The target is UPF0473 protein BT9727_4118 from Bacillus thuringiensis subsp. konkukian.

Target sequence: MEENQITIVDEKGNEHLCEIIFTFDAEKFGKKSYVVFSPIGEVDEDGDQIYDAMAYEQNEEEGGTLLPIESEEEWEMVQEMFNTLADEQEAE

Starting antibody Fv, numbered sequentially along each chain: VH: EVQLVESGAEVKKPGSSVKVSCKASGYISTSGIFHWVRQAPGQGLEWMGGILLKYGIAYYAQKFQGRVTITADESTSTAYMELSSLRSEDTAVYYCARYDKHEGEPYAVWGQGTTVTVSS VL: QSALTQPASVSGSLGQSVTISCTGTSSDSTRLKSQSWYQQHPGKAPNLMIYESNRPSGVSNRFSGSKSGNTASLTISGLQAEDEADYYCSSRLNISDIVFGGGTKLTVL

Backbone model:
């Protein structure tokens, strides 16, 4: 997690270079850290930046394994954190 | 009216740890973030990290990653900041702060500050 | 060294106006995003004066903020003795990380 970039492998085996947007720690779903990232050079159908997230265990040494976020409740937590940060940053 | 009240001043030895508390009184949104900011004598403000109270989600400035642990107790509306492996350059006033909005109007609330002195 | 550059000090006479600048460095992690201005009197906690283009309730309309490119400015008109304080700008390095400028000491002559 020292670099601003991370490589994510999708279910088809394709590698995607992503920009790390932010990271945070939480314990609600078992002492985990979370990384929110965006694939570099990719946009959705509306031209907006794509965001996704994965977890990893806080006790892992450098280079710990990324884990999918599988529960809807865990995804809601990640989404709320992202939205809270965006609201604090957003200008009028 | 929201107020943030911090724990009392601390005198610590190098190599020890300090834990500062920040209790909110009055109405606060559970979706807000408590921030920790420090200020060494005669120096400027330095952001350390924050916590989203609702989920206890903590995040940190890179400089402090590994030495700071920020936690919260949602039932008491209290945030905590623990700084380990203290050095003399950690002597500072430690503030908690919260940005929020009331009926669309932005406001910020700061604690009174906690003085931590690290001396041999 | 801070990612936001402020002058170390500025001064002005009673009744005049002063402007304090805050400039982001040219790196991919230090551009200005949202910016705020804080006033701090000696021994006191900082007080929010400007958030983006807004003044919080209770802040005098003598205080105004503006932004042009990578530089934000705080302007204080009709200087009063009580305006003598330290002033900090802040911004985001990214969506989560906050940075403060080094601070500007305002002296009212």
């Amino acid at each position: 997690m020292e670099e601003n970039q991370i490589t994510i492998v999708d279910e088809k085996g394709n590698e995607h270079l992503c920009e790390i947007i932010f990271t945070f720690d939480a314990e609600k779903f078992g002492k985990k850290s979370y990384v929110v990232f965006s694939p570099i050079g990719e946009v959705d159908e509306d031209g907006d930046q794509i965001y996704d997230a994965m977890a990893y265990e806080q006790n892992e040494e450098e280079g710990g394994t990324l884990l999918p976020i599988e529960s809807e409740e865990e995804w809601e937590m990640v989404q709320e954190m992202f939205n809270t940060l965006a609201d604090e940053q957003e200008a009028e | 009216e929201v107020q943030l009240v911090e724990s009392g001043a601390e005198v610590k030895k190098p190599g020890s740890s300090v834990k500062v508390s920040c209790k909110a009184s009055g109405y606060i949104s559970t979706s807000g973030i408590f921030h920790w900011v420090r200020q060494a004598p005669g120096q400027g403000l330095e952001w350390m990290g924050g916590i989203l109270l609702k989920y206890g989600i903590a995040y940190y400035a890179q400089k402090f990653q590994g030495r700071v642990t920020i936690t919260a107790d949602e039932s008491t509306s209290t945030a905590y900041m623990e700084l380990s492996s203290l050095r003399s350059e950690d002597t500072a006033v430690y503030y908690c702060a919260r940005y929020d909005k009331h009926e669309g109007e932005p406001y910020a609330v700061w604690g009174q500050g906690t003085t931590v002195t690290v001396s041999s | 060294q801070s990612a936001l550059t402020q002058p170390a000090s500025v001064s002005g006479s009673l009744g005049q106006s002063v402007t304090i600048s805050c400039t982001g460095t040219s790196s991919d992690s230090t551009r200005l995003k949202s910016q705020s201005w804080y006033q701090q009197h000696p021994g006191k906690a900082p007080n929010l004066m400007i958030y983006e283009s807004n003044r919080p309730s209770g802040v005098s309309n003598r205080f105004s903020g503006s932004k042009s490119g990578n530089t934000a400015s705080l302007t204080i008109s009709g200087l009063q003795a009580e305006d003598e304080a330290d002033y900090y700008c802040s911004s985001r390095l990214n969506i989560s990380d906050i940075v403060f400028g080094g601070g500007t000491k305002l002296t009212v002559l």

All structures and binding effects here are computed rather than measured, so they may be mistaken.

Trial 1. Heavy-chain Y99 grazes target E88, while light-chain S34 rests against target Q89 and hydrogen-bonds to its backbone. What does Y99N/S34G do?

Prediction: The effect is probably negative, so the starting design remains the current lead. N99 still grazes E88, G34 bonds to Q89 backbone to backbone, and heavy-chain K54 loses its salt bridge to target E80. Either swap could be responsible.

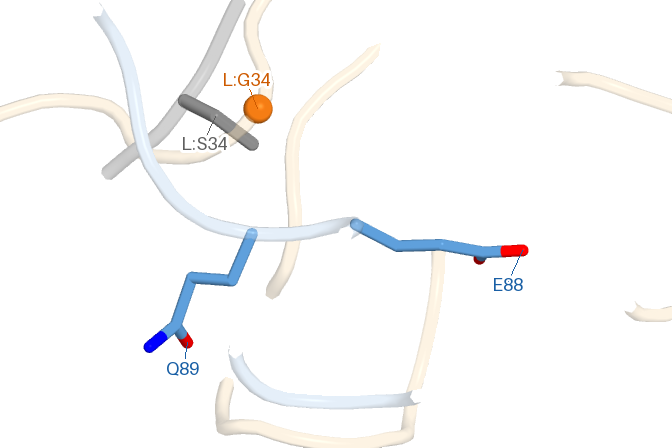
Light-chain S34G near target E88 and Q89, with the old side chain gray, the new orange and target residues blue. The close-ups each come from a single predicted structure, whose polar contacts are dashed; a bond that most other predictions lack is treated as absent in the text.

Trial 2. Light-chain I95, in CDR-L3, lies against target I21, F22, F82, L85 and A86. How does I95L fare?

Prediction: The design is predicted to bind more tightly and becomes the current lead. Leucine meets the same residues, so its different branching may suit this hydrophobic patch better. Elsewhere, heavy-chain Y55 reaches target K28, and light-chain S34 lets go of target Q89.

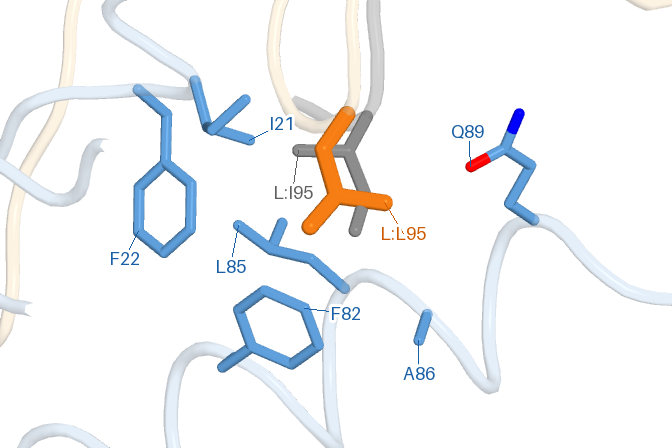
Light-chain I95L among target I21, F22, F82, L85 and A86.

Trial 3. Light-chain S96 touches target F22 and L85. What follows from S96T?

Prediction: Computed binding is about the same, and the swap is dropped. Threonine touches the same pair, suggesting that its extra methyl group adds little.

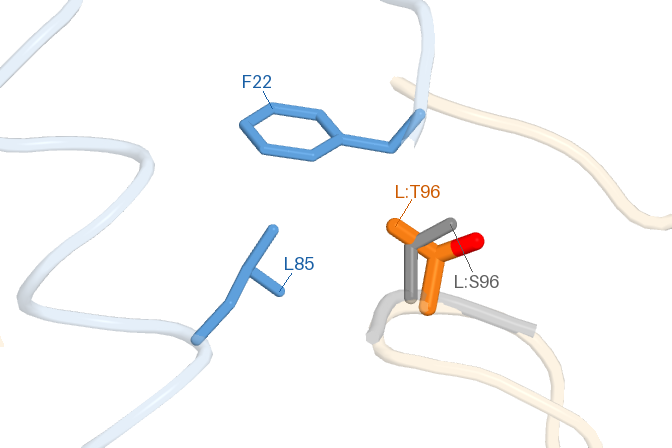
Light-chain S96T beside target F22 and L85.

Trial 4. Heavy-chain A58 shares a backbone hydrogen bond with target D25, and heavy-chain Y99 leans on target E88. What is the effect of A58S/Y99N?

Prediction: The pair is computed to be unfavorable and is discarded. S58 keeps the backbone bond, but N99 hardly reaches E88. Losing the aromatic ring may be the cost, though this trial cannot separate the swaps.

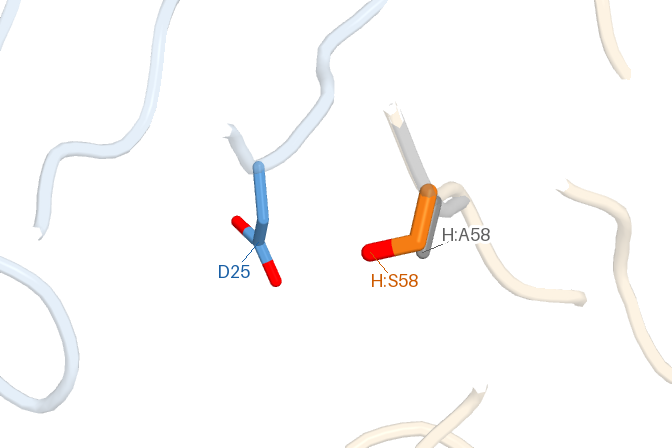
Heavy-chain A58S beside target D25.

Trial 5. In heavy-chain CDR-H3, Y99 rests on target E88 and P106 has no lasting target contact. What happens with Y99N/P106R?

Prediction: Little change in binding is expected, and the current lead stands. N99 contacts E88. R106 forms a salt bridge with target D87 and hydrogen-bonds to the target backbone at D87 and E90. A gain at one position may cancel a loss at the other.

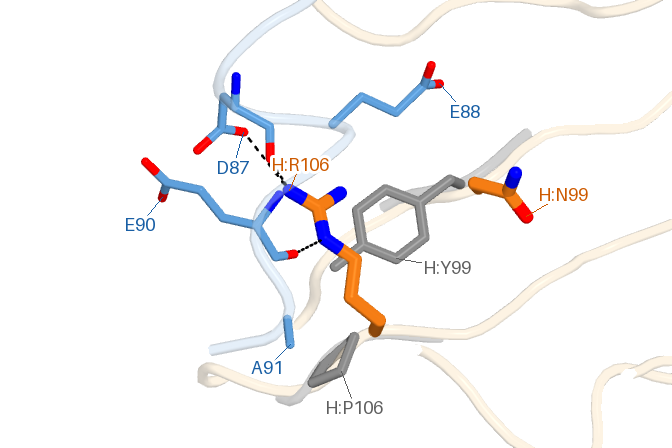
Heavy-chain Y99N/P106R with target D87, E88, E90 and A91.

Trial 6. Neither heavy-chain P106 nor light-chain K33 holds a steady contact with the target. How does P106R/K33I fare?

Prediction: The pair is predicted to improve binding and is carried forward. R106 makes a salt bridge and a backbone hydrogen bond with target D87, while I33 only brushes target Q89. Arginine plausibly suits this acidic stretch, although neither swap is tested alone.

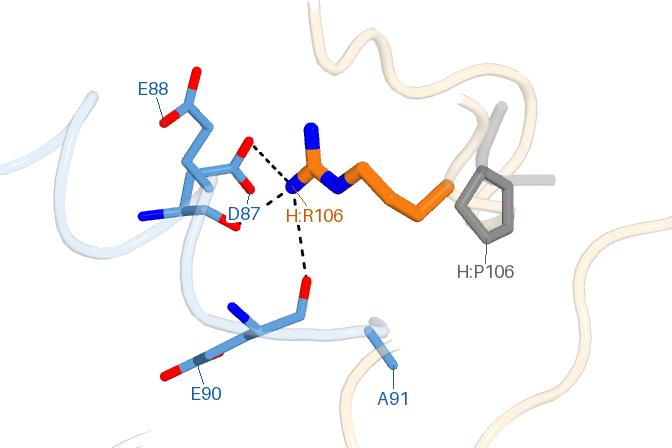
Heavy-chain P106R with target D87, E88, E90 and A91.

Trial 7. Heavy-chain Y99 now only skims target E88. What does Y99N do by itself?

Prediction: The predicted effect is negative, so tyrosine stays. Asparagine skims E88 too, leaving the loss unexplained by contacts. The result does suggest that Y99N weighs on the earlier pairs containing it.

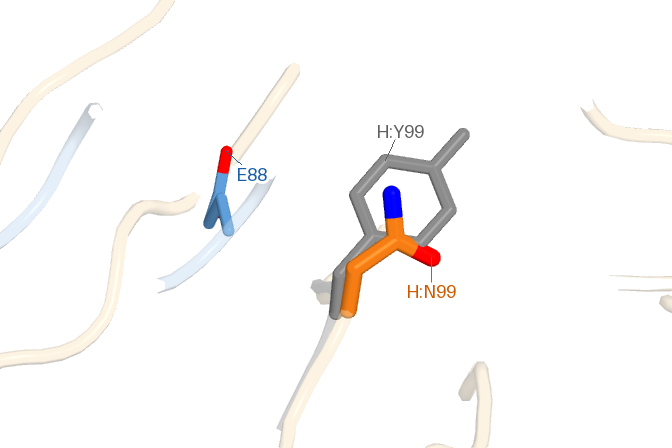
Heavy-chain Y99N beside target E88.

Trial 8. Heavy-chain I57 sits against target F24, M77 and M81, and light-chain N54 grazes target A91. What comes of I57F/N54M?

Prediction: The computed effect is roughly neutral, and neither swap is kept. F57 adds target A26 to the old contacts, and M54 settles against target A91 and E92. More contact does not necessarily mean tighter predicted binding.

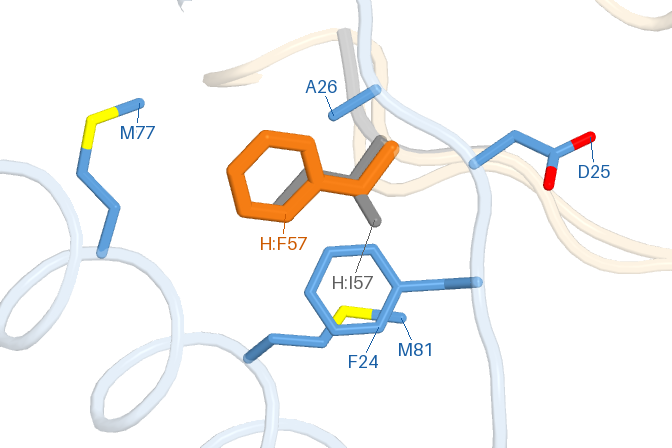
Heavy-chain I57F with target F24, A26, M77 and M81.

Trial 9. Heavy-chain Y99 makes only glancing contact with the acidic target residue E88. What about Y99K?

Prediction: This design is predicted to bind far more weakly and is set aside. K99 contacts E88 and hydrogen-bonds to its backbone, but heavy-chain K101 loses its salt bridge to target D87, and heavy-chain R106 its bond to that residue's backbone. Since asparagine is also unfavorable, tyrosine may help support the shape of CDR-H3.

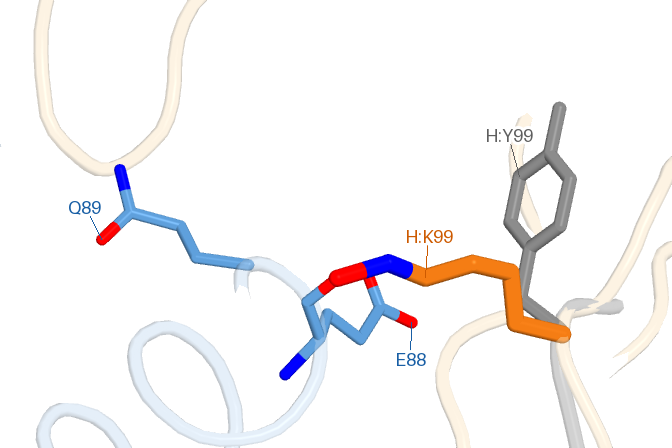
Heavy-chain Y99K near target E88 and Q89.

Trial 10. Heavy-chain A58 pairs with the backbone of target D25. Heavy-chain K101 forms a salt bridge with target D87 and bonds to the backbone of target E92. What does A58L/K101H do?

Prediction: It is computed to be strongly unfavorable and is dropped. No reliable bound arrangement emerges, so the new contacts are unknown. Leucine's bulk or the loss of lysine's charge could be responsible.

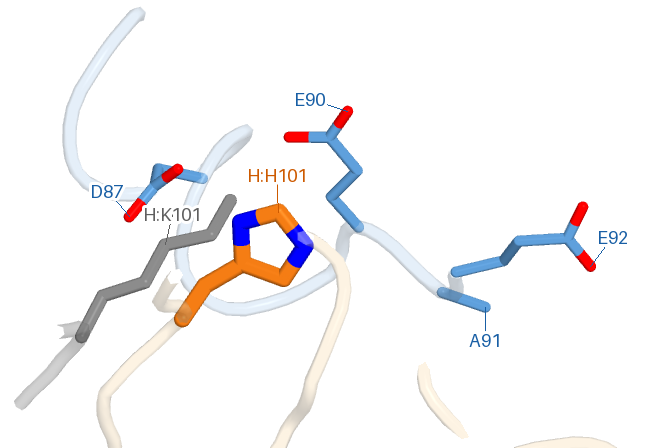
Heavy-chain K101H with target D87, E90, A91 and E92.

Trial 11. Heavy-chain Y59 covers target F24, M81 and L85, and light-chain S96 also touches L85. How does Y59V/S96I compare with the current lead?

Prediction: Modelled binding is essentially level, so the current lead stays. V59 retains only M81, I96 reaches target F22 as well as L85, and heavy-chain A58 loses its bond to target D25. Added hydrophobic contact may offset the losses.

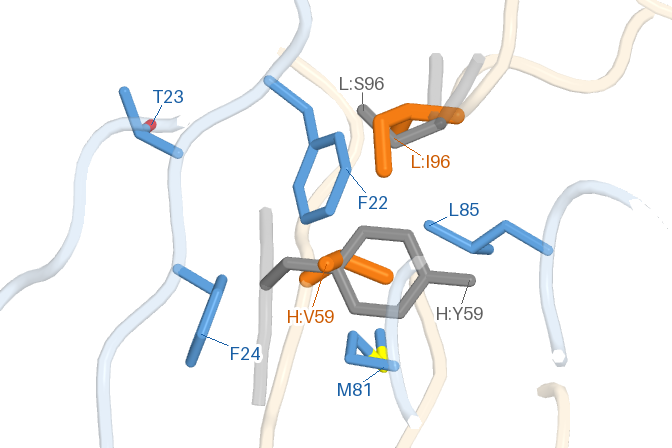
Heavy-chain Y59V and light-chain S96I with target F22, F24, M81 and L85.

Trial 12. Heavy-chain R106 holds target D87 by both side chain and backbone, while light-chain N54 brushes target A91. What follows from R106Y/N54W?

Prediction: The pair is predicted to impair binding severely and is discarded. Y106 scarcely reaches target E88 and E90, W54 finds no stable contact, and heavy-chain K101 also loses its bridge to D87. Losing these charge pairs is a likely cause, though tryptophan may contribute.

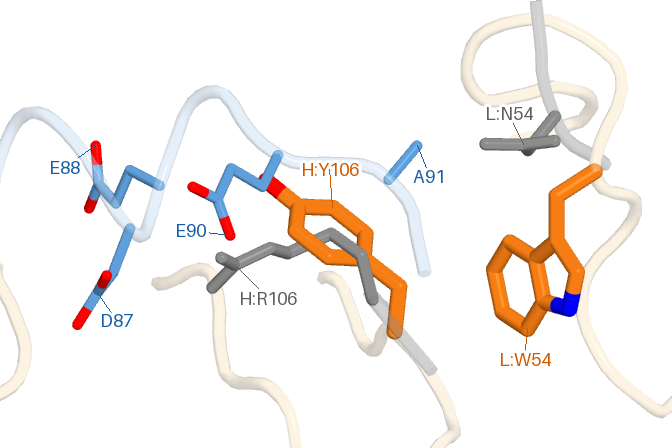
Heavy-chain R106Y and light-chain N54W with target D87, E88, E90 and A91.

Trial 13. Heavy-chain A58 bonds backbone to backbone with target D25, and light-chain T30 has no regular target contact. What is the effect of A58T/T30G?

Prediction: The predicted effect is positive, and both swaps join the current lead. T58 keeps the bond and G30 still lacks a steady partner, so contacts do not explain the gain.

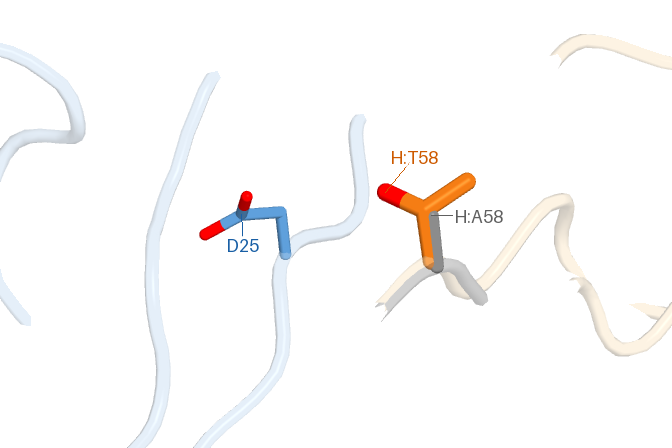
Heavy-chain A58T beside target D25.

Trial 14. Light-chain R92, in CDR-L3, forms a salt bridge with target E88 and lies against target Q89. What happens with R92Y?

Prediction: The variant is predicted to bind more weakly, so arginine stays. Y92 touches both residues and hydrogen-bonds to E88, but a neutral hydroxyl probably cannot fully replace the positive charge.

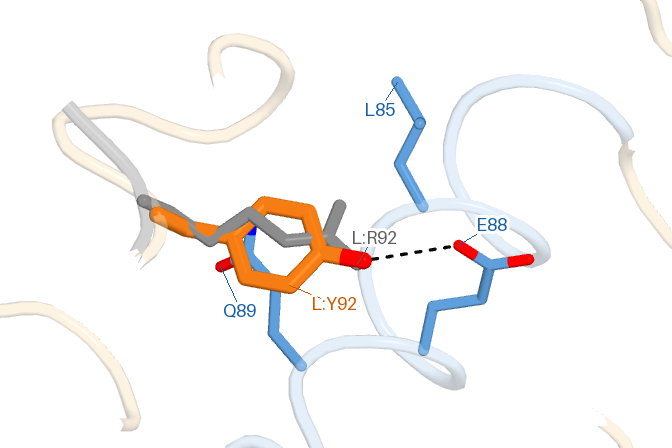
Light-chain R92Y with target L85, E88 and Q89.

Trial 15. Light-chain N54, in CDR-L2, has no persistent target contact in the current lead. What does N54T do?

Prediction: No clear change in binding is computed, and asparagine is retained. T54 rests on target A91, a contact near the chain's end that seems to add little.

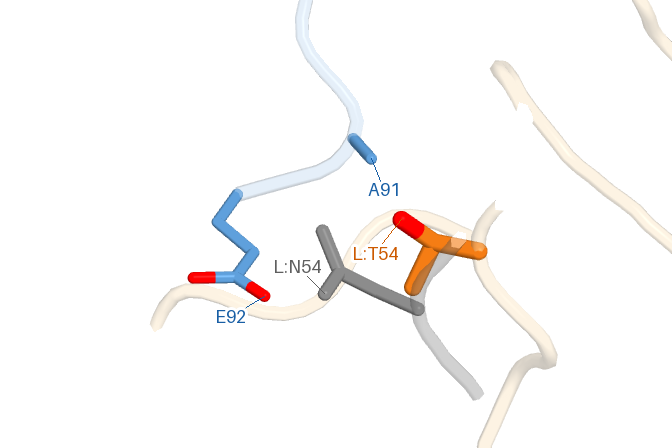
Light-chain N54T near target A91 and E92.

Trial 16. Heavy-chain E105 lacks a steady target contact, while light-chain R92 pairs with target E88 and touches target Q89. How does E105K/R92Y fare?

Prediction: Expected binding is about unchanged, and the pair is not kept. Y92 again hydrogen-bonds to E88, K105 finds no lasting partner, and heavy-chain R106 gains a salt bridge to target E90. Because R92Y alone is unfavorable, E105K appears to compensate, perhaps through longer-range attraction to the acidic target.

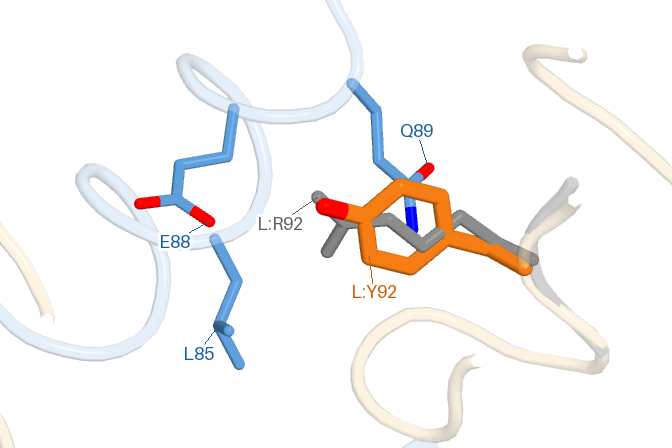
Light-chain R92Y beside target L85, E88 and Q89.

Trial 17. Heavy-chain I57 contacts target F24, M77 and M81, and light-chain L95 contacts target I21, F22, F82 and L85. What comes of I57A/L95M?

Prediction: The pair is computed to be favorable and enters the current lead. A57 keeps only F24. M95 retains leucine's partners, adds target A86 and hydrogen-bonds through its backbone to target Q89. Flexible methionine may fit the patch more closely, but the credit cannot be divided between the swaps.

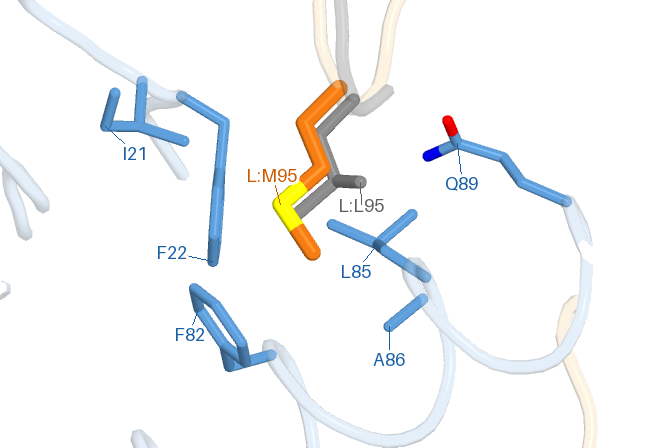
Light-chain L95M among target I21, F22, F82, L85, A86 and Q89.

Trial 18. Heavy-chain S31 hydrogen-bonds to target E80, and heavy-chain T58 to the backbone of target D25. What follows from S31G/T58S?

Prediction: The predicted effect is neutral, leaving the current lead in place. G31 gives up the E80 bond and just brushes target T84, while S58 preserves the backbone pairing. The lost bond seems dispensable in this combination.

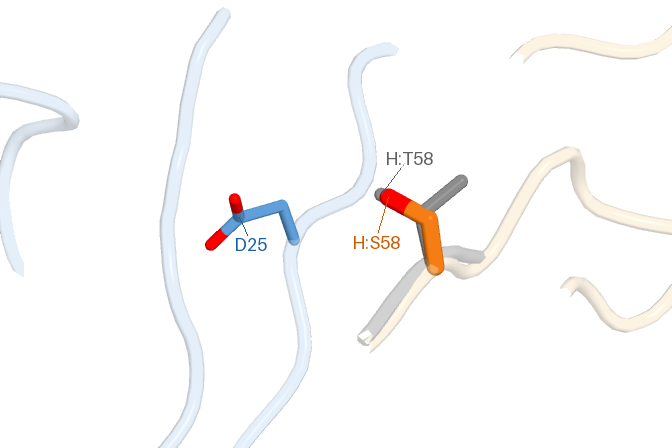
Heavy-chain T58S beside target D25.

Trial 19. Heavy-chain T58 pairs with the backbone of target D25. Light-chain Y51, in the framework, bonds to the backbone of target E88 and touches target E90 and A91. What does T58N/Y51Q do?

Prediction: Binding is computed to stay much the same, and neither swap is adopted. Both hydrogen bonds survive, although Q51 loses the contacts with E90 and A91. The bonds may matter more here than the ring's packing.

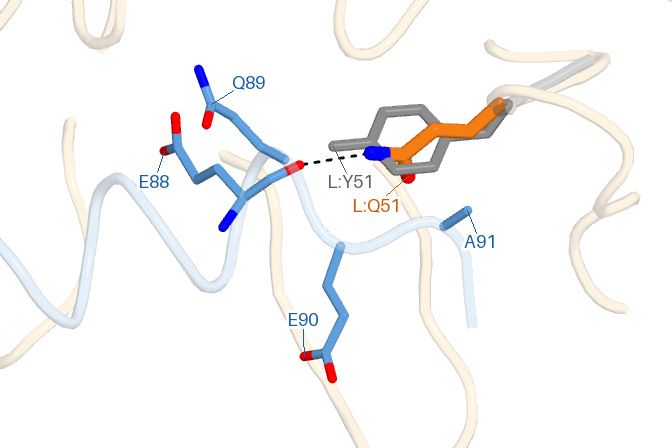
Light-chain Y51Q with target E88, Q89, E90 and A91.

The best design overall comes from trial 17 and is predicted to bind far more tightly than the start, with a confidently modelled interface. It carries heavy-chain I57A/A58T/P106R and light-chain T30G/K33I/I95M.

Final sequence: VH: EVQLVESGAEVKKPGSSVKVSCKASGYISTSGIFHWVRQAPGQGLEWMGGILLKYGATYYAQKFQGRVTITADESTSTAYMELSSLRSEDTAVYYCARYDKHEGERYAVWGQGTTVTVSS VL: QSALTQPASVSGSLGQSVTISCTGTSSDSGRLISQSWYQQHPGKAPNLMIYESNRPSGVSNRFSGSKSGNTASLTISGLQAEDEADYYCSSRLNMSDIVFGGGTKLTVL

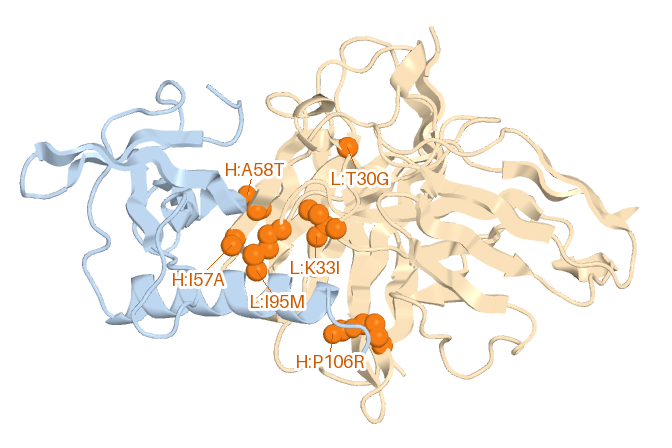
The final complex, with the target pale blue, the binder pale orange and side chains that differ from the start as orange spheres.

The predictions favor a binder that brings positive charge to the target's acidic C-terminal stretch: heavy-chain K101 and R106 at target D87, and light-chain R92 at target E88. Placement matters, since heavy-chain position 99 prefers tyrosine to asparagine and especially to lysine, despite lying beside E88.

They also favor a hydrophobic side chain at light-chain position 95, leucine or methionine, against target I21, F22, F82 and L85. Heavy-chain CDR-H2 covers target F24, M77 and M81, with no evident need for bulk at position 57. Heavy-chain position 58 bonds to target D25 through its backbone and keeps that bond with alanine, serine, asparagine or the final design's threonine.

The predictions argue against replacing heavy-chain Y99 or giving up the salt bridges to target D87 and E88 without compensation. Leucine at heavy-chain 58 and tryptophan at light-chain 54 also deserve caution, though each appears only alongside the loss of a positive charge.